The target is a NIPSNAP protein from Mycobacteriales: MLGERAAVGPGRPGTVSRWAGTARRDRRGRAYRRWMDDVKVYVIDTVVTKPGRGKDFVDAYLRDYAPGARERGMVLERVVVSPPMWLTGESNTVTATWALDGAAGWWAMTWRGRGDEAVRRWWADAAKFVVERTRSTAAAVADIERLADV

The starting design is a 63-residue minibinder: DEEEEEQNKLLLKLMKKALDYAKEEQGEQDEDVKELEEIVDRYEDDLDDVEAAKEFFDFMNDF

Modelled complex:
């Protein structure tokens, strides 16, 4: 499940807009551009923290992970904790949902992350707070058939 | 069945676009691009290769 995560250097400026712009030149591409710009790919981190470390994890995540994620094109939509309070002697489960601008935004984020040593170090360092984590990618059901169209 | 085959072809289309992007951004000789290409080739050779499909999403989902 957890593969090696490589650091991604700074992405090329306007990479997400370049992809939207790539579909943009075709007359039918203008229509594709509009609905492709509305298509999202979600990245969902689910993290079971060590007992009593839920708040520590979330604080570190927002301080140390989130800025780089935003530089890679990820938009943080939600971070929730379960149960809905910080536990002192038990694990919390933290779920963070990010959105990316279509399949191209997802690919750009992927390659920026693979080349970014800081991302790899973040997850390695974060292990001190973590019992188990998973990451999944997702799309709205209505978007599945359109996801491959640039 | 026919619906499943069409869904698998749609997944292959997504994989090929991801690979095209990777080649443009990182170059065809990049070792990670070569790894991605092998995954995509395996899926293209057998659209029932659920392990290749899983490897594609794991490759794209690691950051």
């Amino acid at each position: 499940m957890l593969g090696e995560r490589a650091a991604v250097g700074p992405g090329r400026p306007g990479t997400v807009s370049r992809w939207a712009g790539t579909a943009r030149r075709d007359r039918r591409g203008r229509a594709y551009r509009r609905w492709m710009d509305d298509v999202k790919v979600y990245v969902i981190d689910t993290v079971v923290t060590k007992p009593g470390r839920g708040k520590d994890f979330v604080d570190a995540y927002l301080r140390d992970y989130a800025p780089g994620a935003r530089e890679r094109g990820m938009v943080l939509e939600r971070v929730v904790v379960s149960p809905p309070m910080w536990l002192t002697g038990e694990s919390n489960t933290v779920t963070a949902t990010w959105a990316l601008d279509g399949a191209a935004g997802w690919w750009a984020m992927t390659w920026r992350g693979r080349g970014d040593e800081a991302v790899r170090r973040w997850w390695a360092d974060a292990a001190k707070f973590v019992v188990e984590r998973t990451r999944s990618t997702a799309a709205a059901v209505a978007d599945i058939e359109r996801l491959a169209d640039v | 069945d026919e619906e499943e085959e069409e869904q698998n072809k749609l997944l292959l289309k997504l994989m090929k676009k991801a690979l095209d992007y990777a080649k443009e951004e990182q170059g065809e000789q990049d070792e990670d691009v070569k790894e991605l290409e092998e995954i995509v080739d395996r899926y293209e050779d057998d659209l029932d290769d659920v392990e290749a499909a899983k490897e594609f999403f794991d490759f794209m989902n690691d950051f």

The site centers on a target helix carrying W106, W107, T110, W111 and R114, with the R135–T137 strand and the E145–V150 segment alongside. The binder's helix 1 lies against W107, W111 and that segment, helix 2 reaches W111 and R114, and helix 3 and the C-terminal tail meet the same target helix and the strand. Residues numbered above 100 are always the target's, and lower-numbered ones are the binder's unless I say otherwise.

All structures and binding outcomes here come from computation, not from experiments. Each step makes one mutation in the parent sequence, meaning the best design so far, and is judged against it.

## Step 1: A18K

A18K is predicted to be strongly deleterious. In the starting design, this helix 1 alanine sits against target W107. With lysine there, the model cannot settle on a reliable binding pose, so there are no new contacts to inspect. A likely reason is that a long, charged side chain has no room where the helix passes so close to the tryptophan.

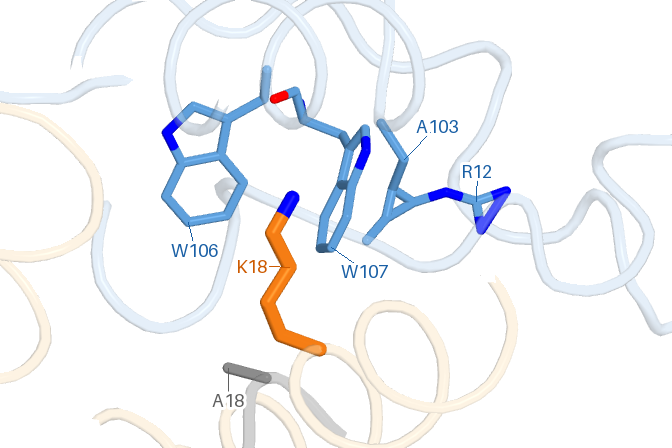
A18K near target W106 and W107, with the old side chain in gray, the new one in orange and target residues in blue. These views use one predicted model apiece and draw its polar contacts as dashes; the text goes by what most predictions agree on, which may be fewer bonds.

## Step 2: D32T

Predicted affinity falls with D32T. The aspartate, on helix 2, rests against target W111 and forms a salt bridge with R114. Threonine touches both residues but has no charge to pair with the arginine, and the binder shifts on the target. Losing the salt bridge is the most plausible cost, and D32 stays.

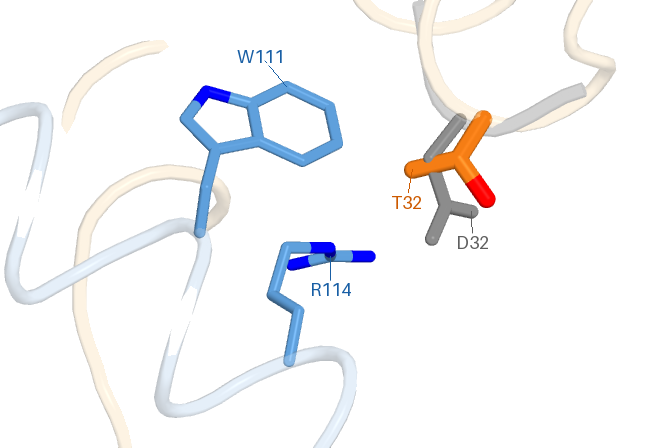
D32T shown with target W111 and R114.

## Step 3: M60A

The predicted effect of M60A is negative. M60, on helix 3, lies against target W106, W107 and T110, while its backbone hydrogen bonds to W106 and T110. The alanine variant has no dependable pose. Methionine's long, flexible, nonpolar chain can mold itself to aromatic rings, and a methyl group probably leaves too much of that space empty.

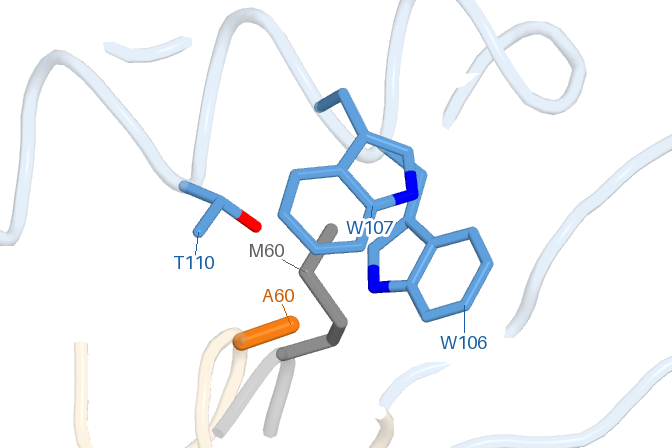
M60A beside target W106, W107 and T110.

## Step 4: Q26R

Q26R is expected to enhance affinity, and it is carried into the parent sequence. Both side chains lie against target W111 from helix 1. Elsewhere, the backbone of D62 gains a hydrogen bond to R114, and V33 loses touch with W111. Arginine can lay its long chain and flat, positive tip along a tryptophan ring, which may explain the gain, though the contacts don't establish that geometry.

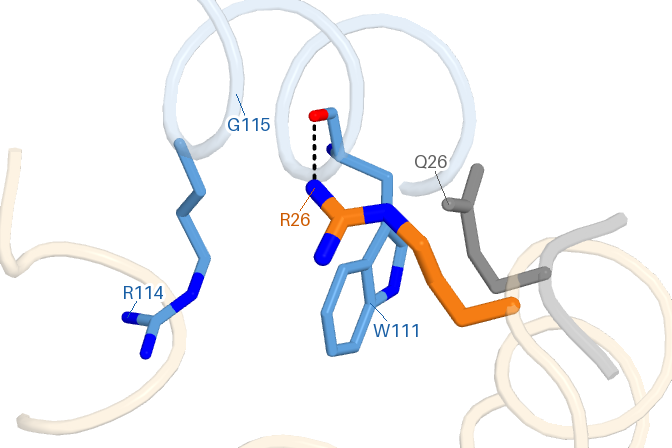
Q26R with target W111, R114 and G115.

## Step 5: D32E

With D32E, predicted affinity rises, so glutamate joins R26 in the parent sequence. The partners are unchanged: the side chain touches target W111 and forms a salt bridge with R114. The extra methylene may let the carboxylate reach the arginine more comfortably. Taken with D32T, this suggests that the position wants a negative charge, preferably on a longer arm.

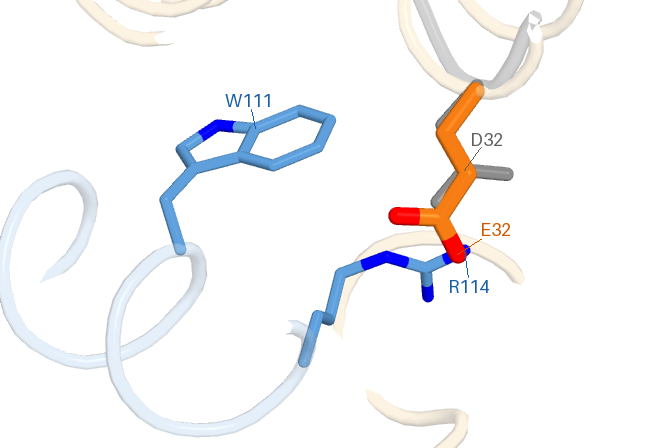
D32E next to target W111 and R114.

## Step 6: F63V

F63V is expected to reduce affinity. In the current parent sequence, the terminal phenylalanine covers target M109, T110, G113 and R114. Valine keeps those neighbors and adds a hydrogen bond from its backbone to W123. Meanwhile D62 trades its backbone hydrogen bond to R114 for a salt bridge, and N61 loses contact with S136.

A glycine such as G113 leaves an open patch on a helix, which a flat ring probably covers better than a short, branched side chain. F63 is retained.

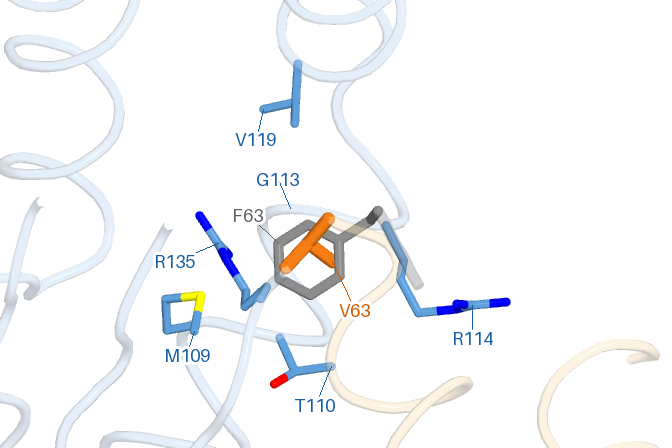
F63V against target M109, T110, G113 and R114.

## Step 7: L10W

The predicted effect is negative for L10W. Leucine, early in helix 1, touches target E145. Tryptophan reaches both E145 and A148, and K17 picks up V150, so the contacts don't explain the decline. The bulky ring may simply be a poor fit beside a charged residue. Touching more of the target does not by itself make a better design.

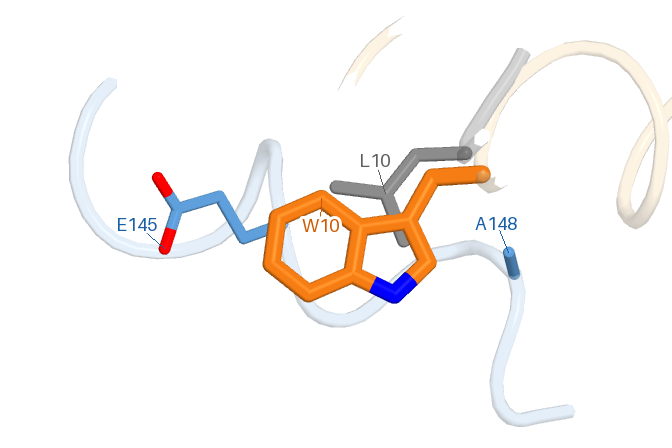
L10W near target E145 and A148.

## Step 8: A18G

A18G is predicted to be beneficial, and the parent sequence becomes A18G/Q26R/D32E. Alanine presses on target W107, whereas glycine only grazes it. Glycine usually costs a helix some stability, but removing the methyl may let helix 1 settle more comfortably over the tryptophan. That reading also fits A18K: among the residues tried here, the smaller one always fares better.

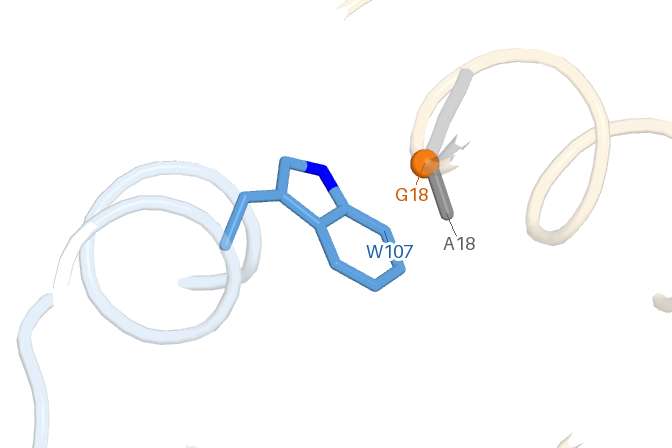
A18G beside target W107, with the old binder laid onto the new pose.

## Step 9: R26A

Predicted affinity drops with R26A. Alanine still touches target W111, and V33 regains its contact with that ring, but this does not make up for the arginine. Glutamine, arginine and alanine all reach W111, so the difference presumably lies in how much of the ring they cover, or in arginine's charge. R26 remains.

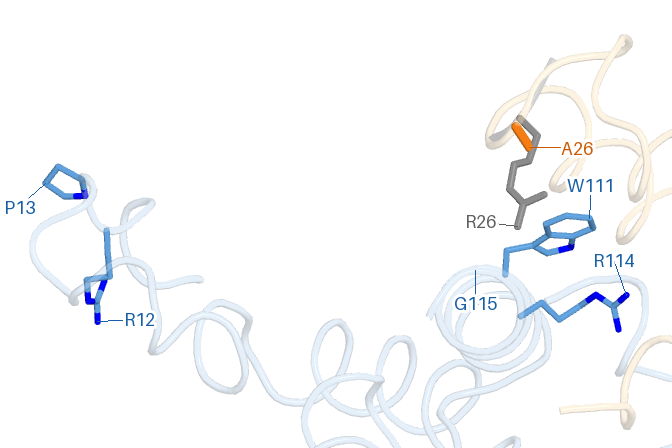
R26A with target W111, R114 and G115.

## Step 10: L14A

L14A is expected to reduce affinity sharply. L14 extends from helix 1 into a hydrophobic cluster formed by target W106, W107, L147 and A148. Alanine makes only glancing contact with W107, and the binder moves. L10 comes away from E145, K13 leaves A148, and K17 loses its hydrogen bond to the A148 backbone, while L36 gains contact with W111. The leucine appears to be an anchor that holds its helix neighbors in place.

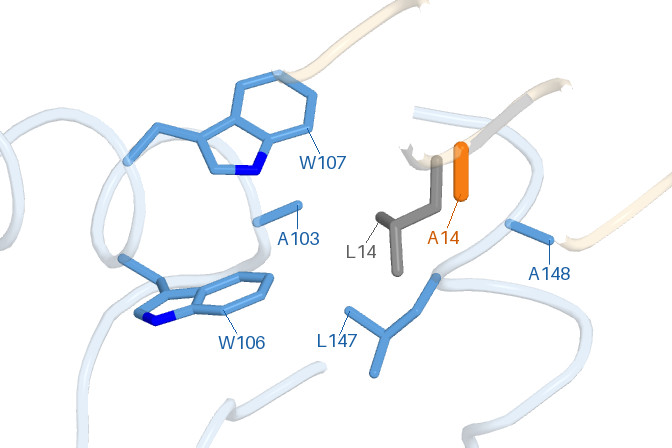
L14A amid target W106, W107, L147 and A148.

## Step 11: E24R

E24R is predicted to be neutral, and the parent sequence keeps E24. Neither glutamate nor arginine makes a lasting contact with the target from this helix 1 position. In this pose, reversing the charge seems to matter little because the side chain has no steady partner.

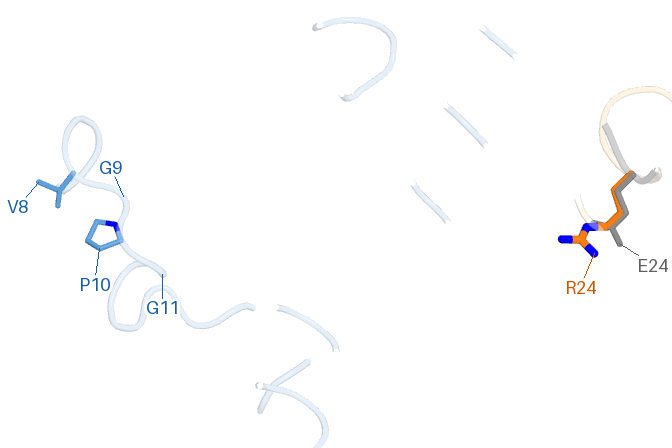
E24R near target V8, G9, P10 and G11.

## Step 12: F63M

For F63M, the predicted effect is strongly negative. Methionine keeps target G113 and R114 and gains a backbone hydrogen bond to W123, but it gives up the phenylalanine's contacts with M109 and T110. Since the smaller valine held on to those and suffered less, size alone is not the explanation. The position seems to need a shape that covers the whole patch, which the aromatic ring does best.

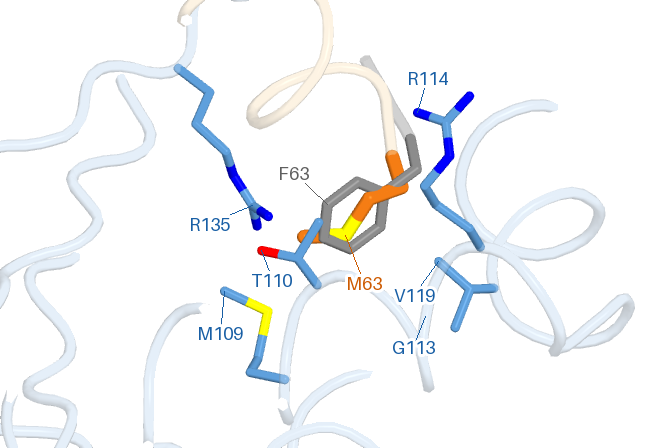
F63M against target M109, T110, G113 and R114.

## Step 13: G27V

G27V is predicted to be deleterious. Position 27 lies in the loop after helix 1, and neither residue engages the target consistently. The only contact change is a new hydrogen bond from Q7 to target E145, which doesn't account for a loss. The cause may be internal to the binder, since glycine allows turn conformations that a β-branched valine adopts poorly.

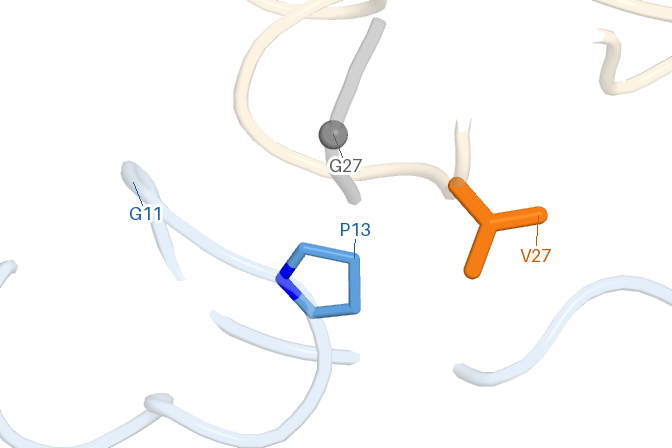
G27V near target G11 and P13.

## Step 14: D62L

Predicted affinity falls steeply with D62L. This tail aspartate hydrogen bonds to target R114 through its backbone. Leucine scarcely reaches R114, and neighboring F63 loses M109. Although the lost bond belongs to the backbone, the side chain may help position it: an acid is drawn toward arginine, while leucine offers no such attraction.

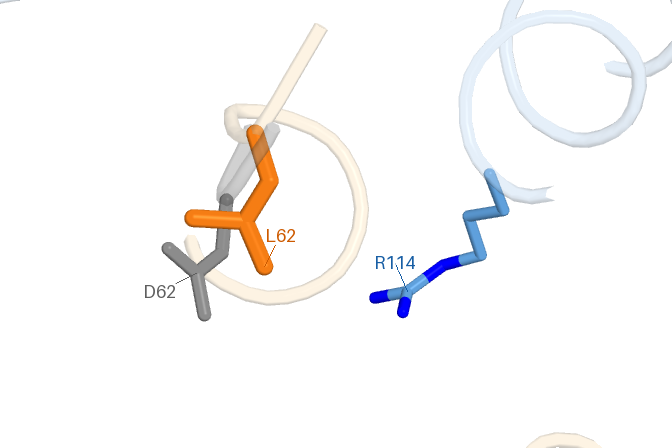
D62L beside target R114.

## Step 15: N61G

N61G has a large negative predicted effect. At the end of helix 3, asparagine lies against target R135 and S136 and hydrogen bonds to the R135 backbone. Glycine bonds to R135 through its own backbone but loses the packing. D62 also loses its bond to R114, and F63 leaves M109.

New backbone hydrogen bonds from M60 to W106 and T110, along with added packing of E32 on R114, do not compensate. Asparagine probably fastens this end of the binder to the strand, whereas glycine loosens it.

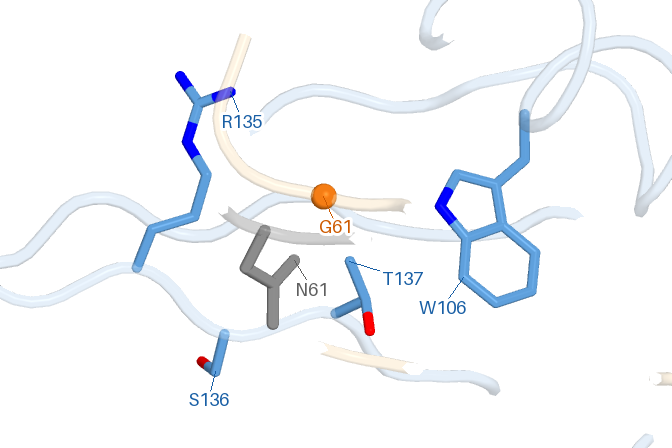
N61G with target W106, R135, S136 and T137.

## Step 16: K17H

The predicted effect of K17H is positive, and the parent sequence becomes K17H/A18G/Q26R/D32E. Lysine hydrogen bonds to the backbone of target A148. Histidine instead bonds to W107 and nestles against V150 and the target's W19. Along helix 1, L10 gains A148, K13 moves from A148 to V150, and Y21 reaches the target's P10.

A compact ring that can both pack and hydrogen bond seems well suited to this spot between tryptophans. It also brings the target's N-terminal loop region into the interface.

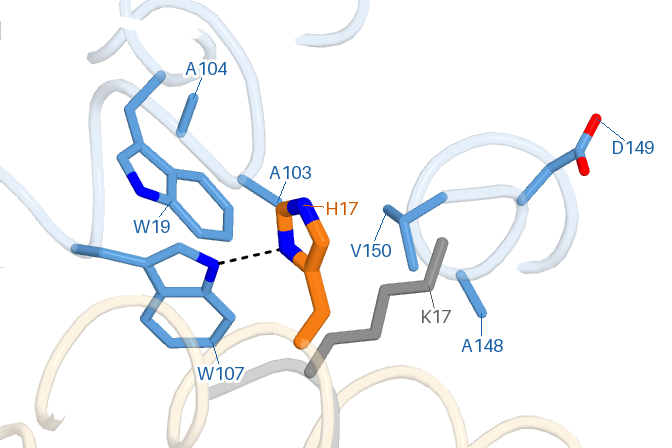
K17H among target W19, W107, A148 and V150.

## Step 17: L10Q

L10Q leaves predicted affinity essentially unchanged, so L10 is kept. Leucine now touches target E145 and A148, whereas glutamine only brushes A148, and V33 regains W111. Giving up the leucine's packing costs little, which suggests a peripheral position. It tolerates a polar residue of similar size, although the much larger tryptophan was disfavored in an earlier parent sequence.

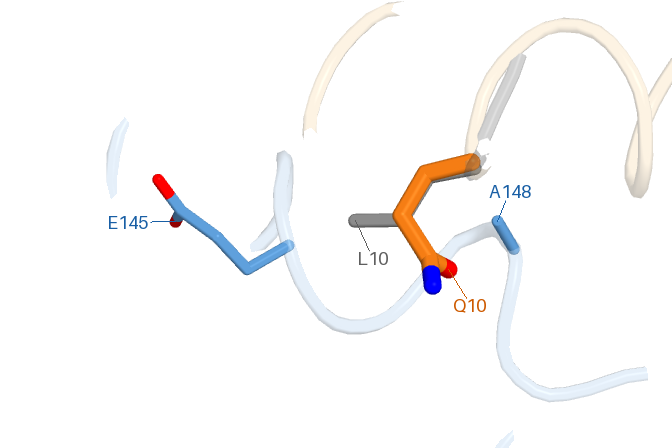
L10Q near target E145 and A148.

## Step 18: F63V

Tried in the parent sequence that now carries G18 and H17, F63V is again expected to reduce affinity. As in step 6, valine keeps target M109, T110, G113 and R114 and adds a backbone hydrogen bond to W123. D62 switches to a salt bridge with R114, and N61 loses S136. This time, E24 also loses a salt bridge it has since formed with the target's R18. The preference for phenylalanine holds in both backgrounds.

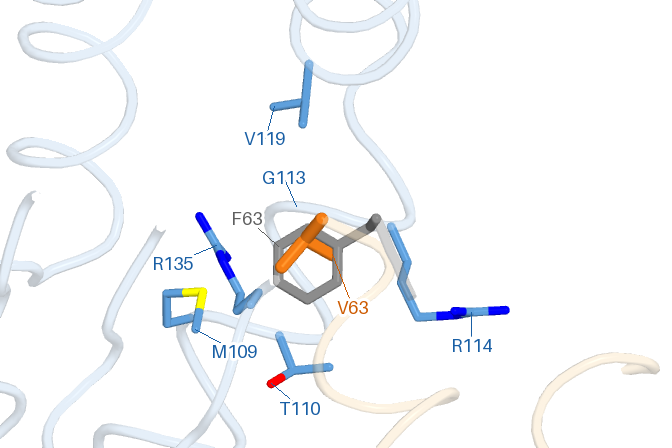
F63V in the later parent sequence, with target M109, T110, G113 and R114.

## The resulting design

The best design overall is K17H/A18G/Q26R/D32E: DEEEEEQNKLLLKLMKHGLDYAKEERGEQDEEVKELEEIVDRYEDDLDDVEAAKEFFDFMNDF

Its interface is modelled with confidence, and its predicted affinity is far above that of the starting design.

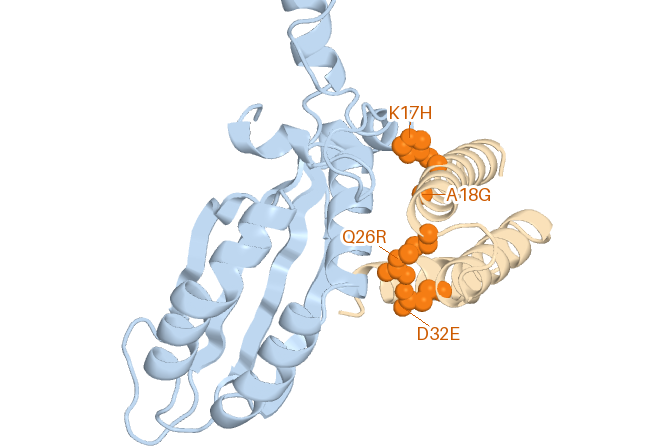
The whole final complex, with the target in pale blue, the binder in pale orange and the side chains that differ from the start as orange spheres.

The predictions favor a binder built around the target's tryptophans. Leucine at 14 and methionine at 60 supply nonpolar bulk around W106 and W107, and neither should be cut back to alanine. Position 18 does best as glycine, leaving room for W107, while histidine at 17 bonds to W107 and packs against V150 and the target's W19. Arginine is the preferred residue tried at 26, against W111. Y21, F56, F57 and F59 also line these tryptophans in the model, but their importance is untested.

Around target R114, the predictions favor acids: glutamate at 32 for the salt bridge, and aspartate at 62. The C-terminal end is especially sensitive, wanting asparagine at 61 against the R135 strand and phenylalanine at 63 across M109, T110, G113 and R114.

They disfavor a long side chain at 18, uncharged replacements for those acids, glycine at 61, valine or methionine at 63, and valine in place of the loop glycine at 27. Position 10 accepts glutamine but not tryptophan. Position 24 tolerates charge reversal only as tested before K17H; in the final model E24 engages the target's R18 and W19, so that freedom may no longer hold.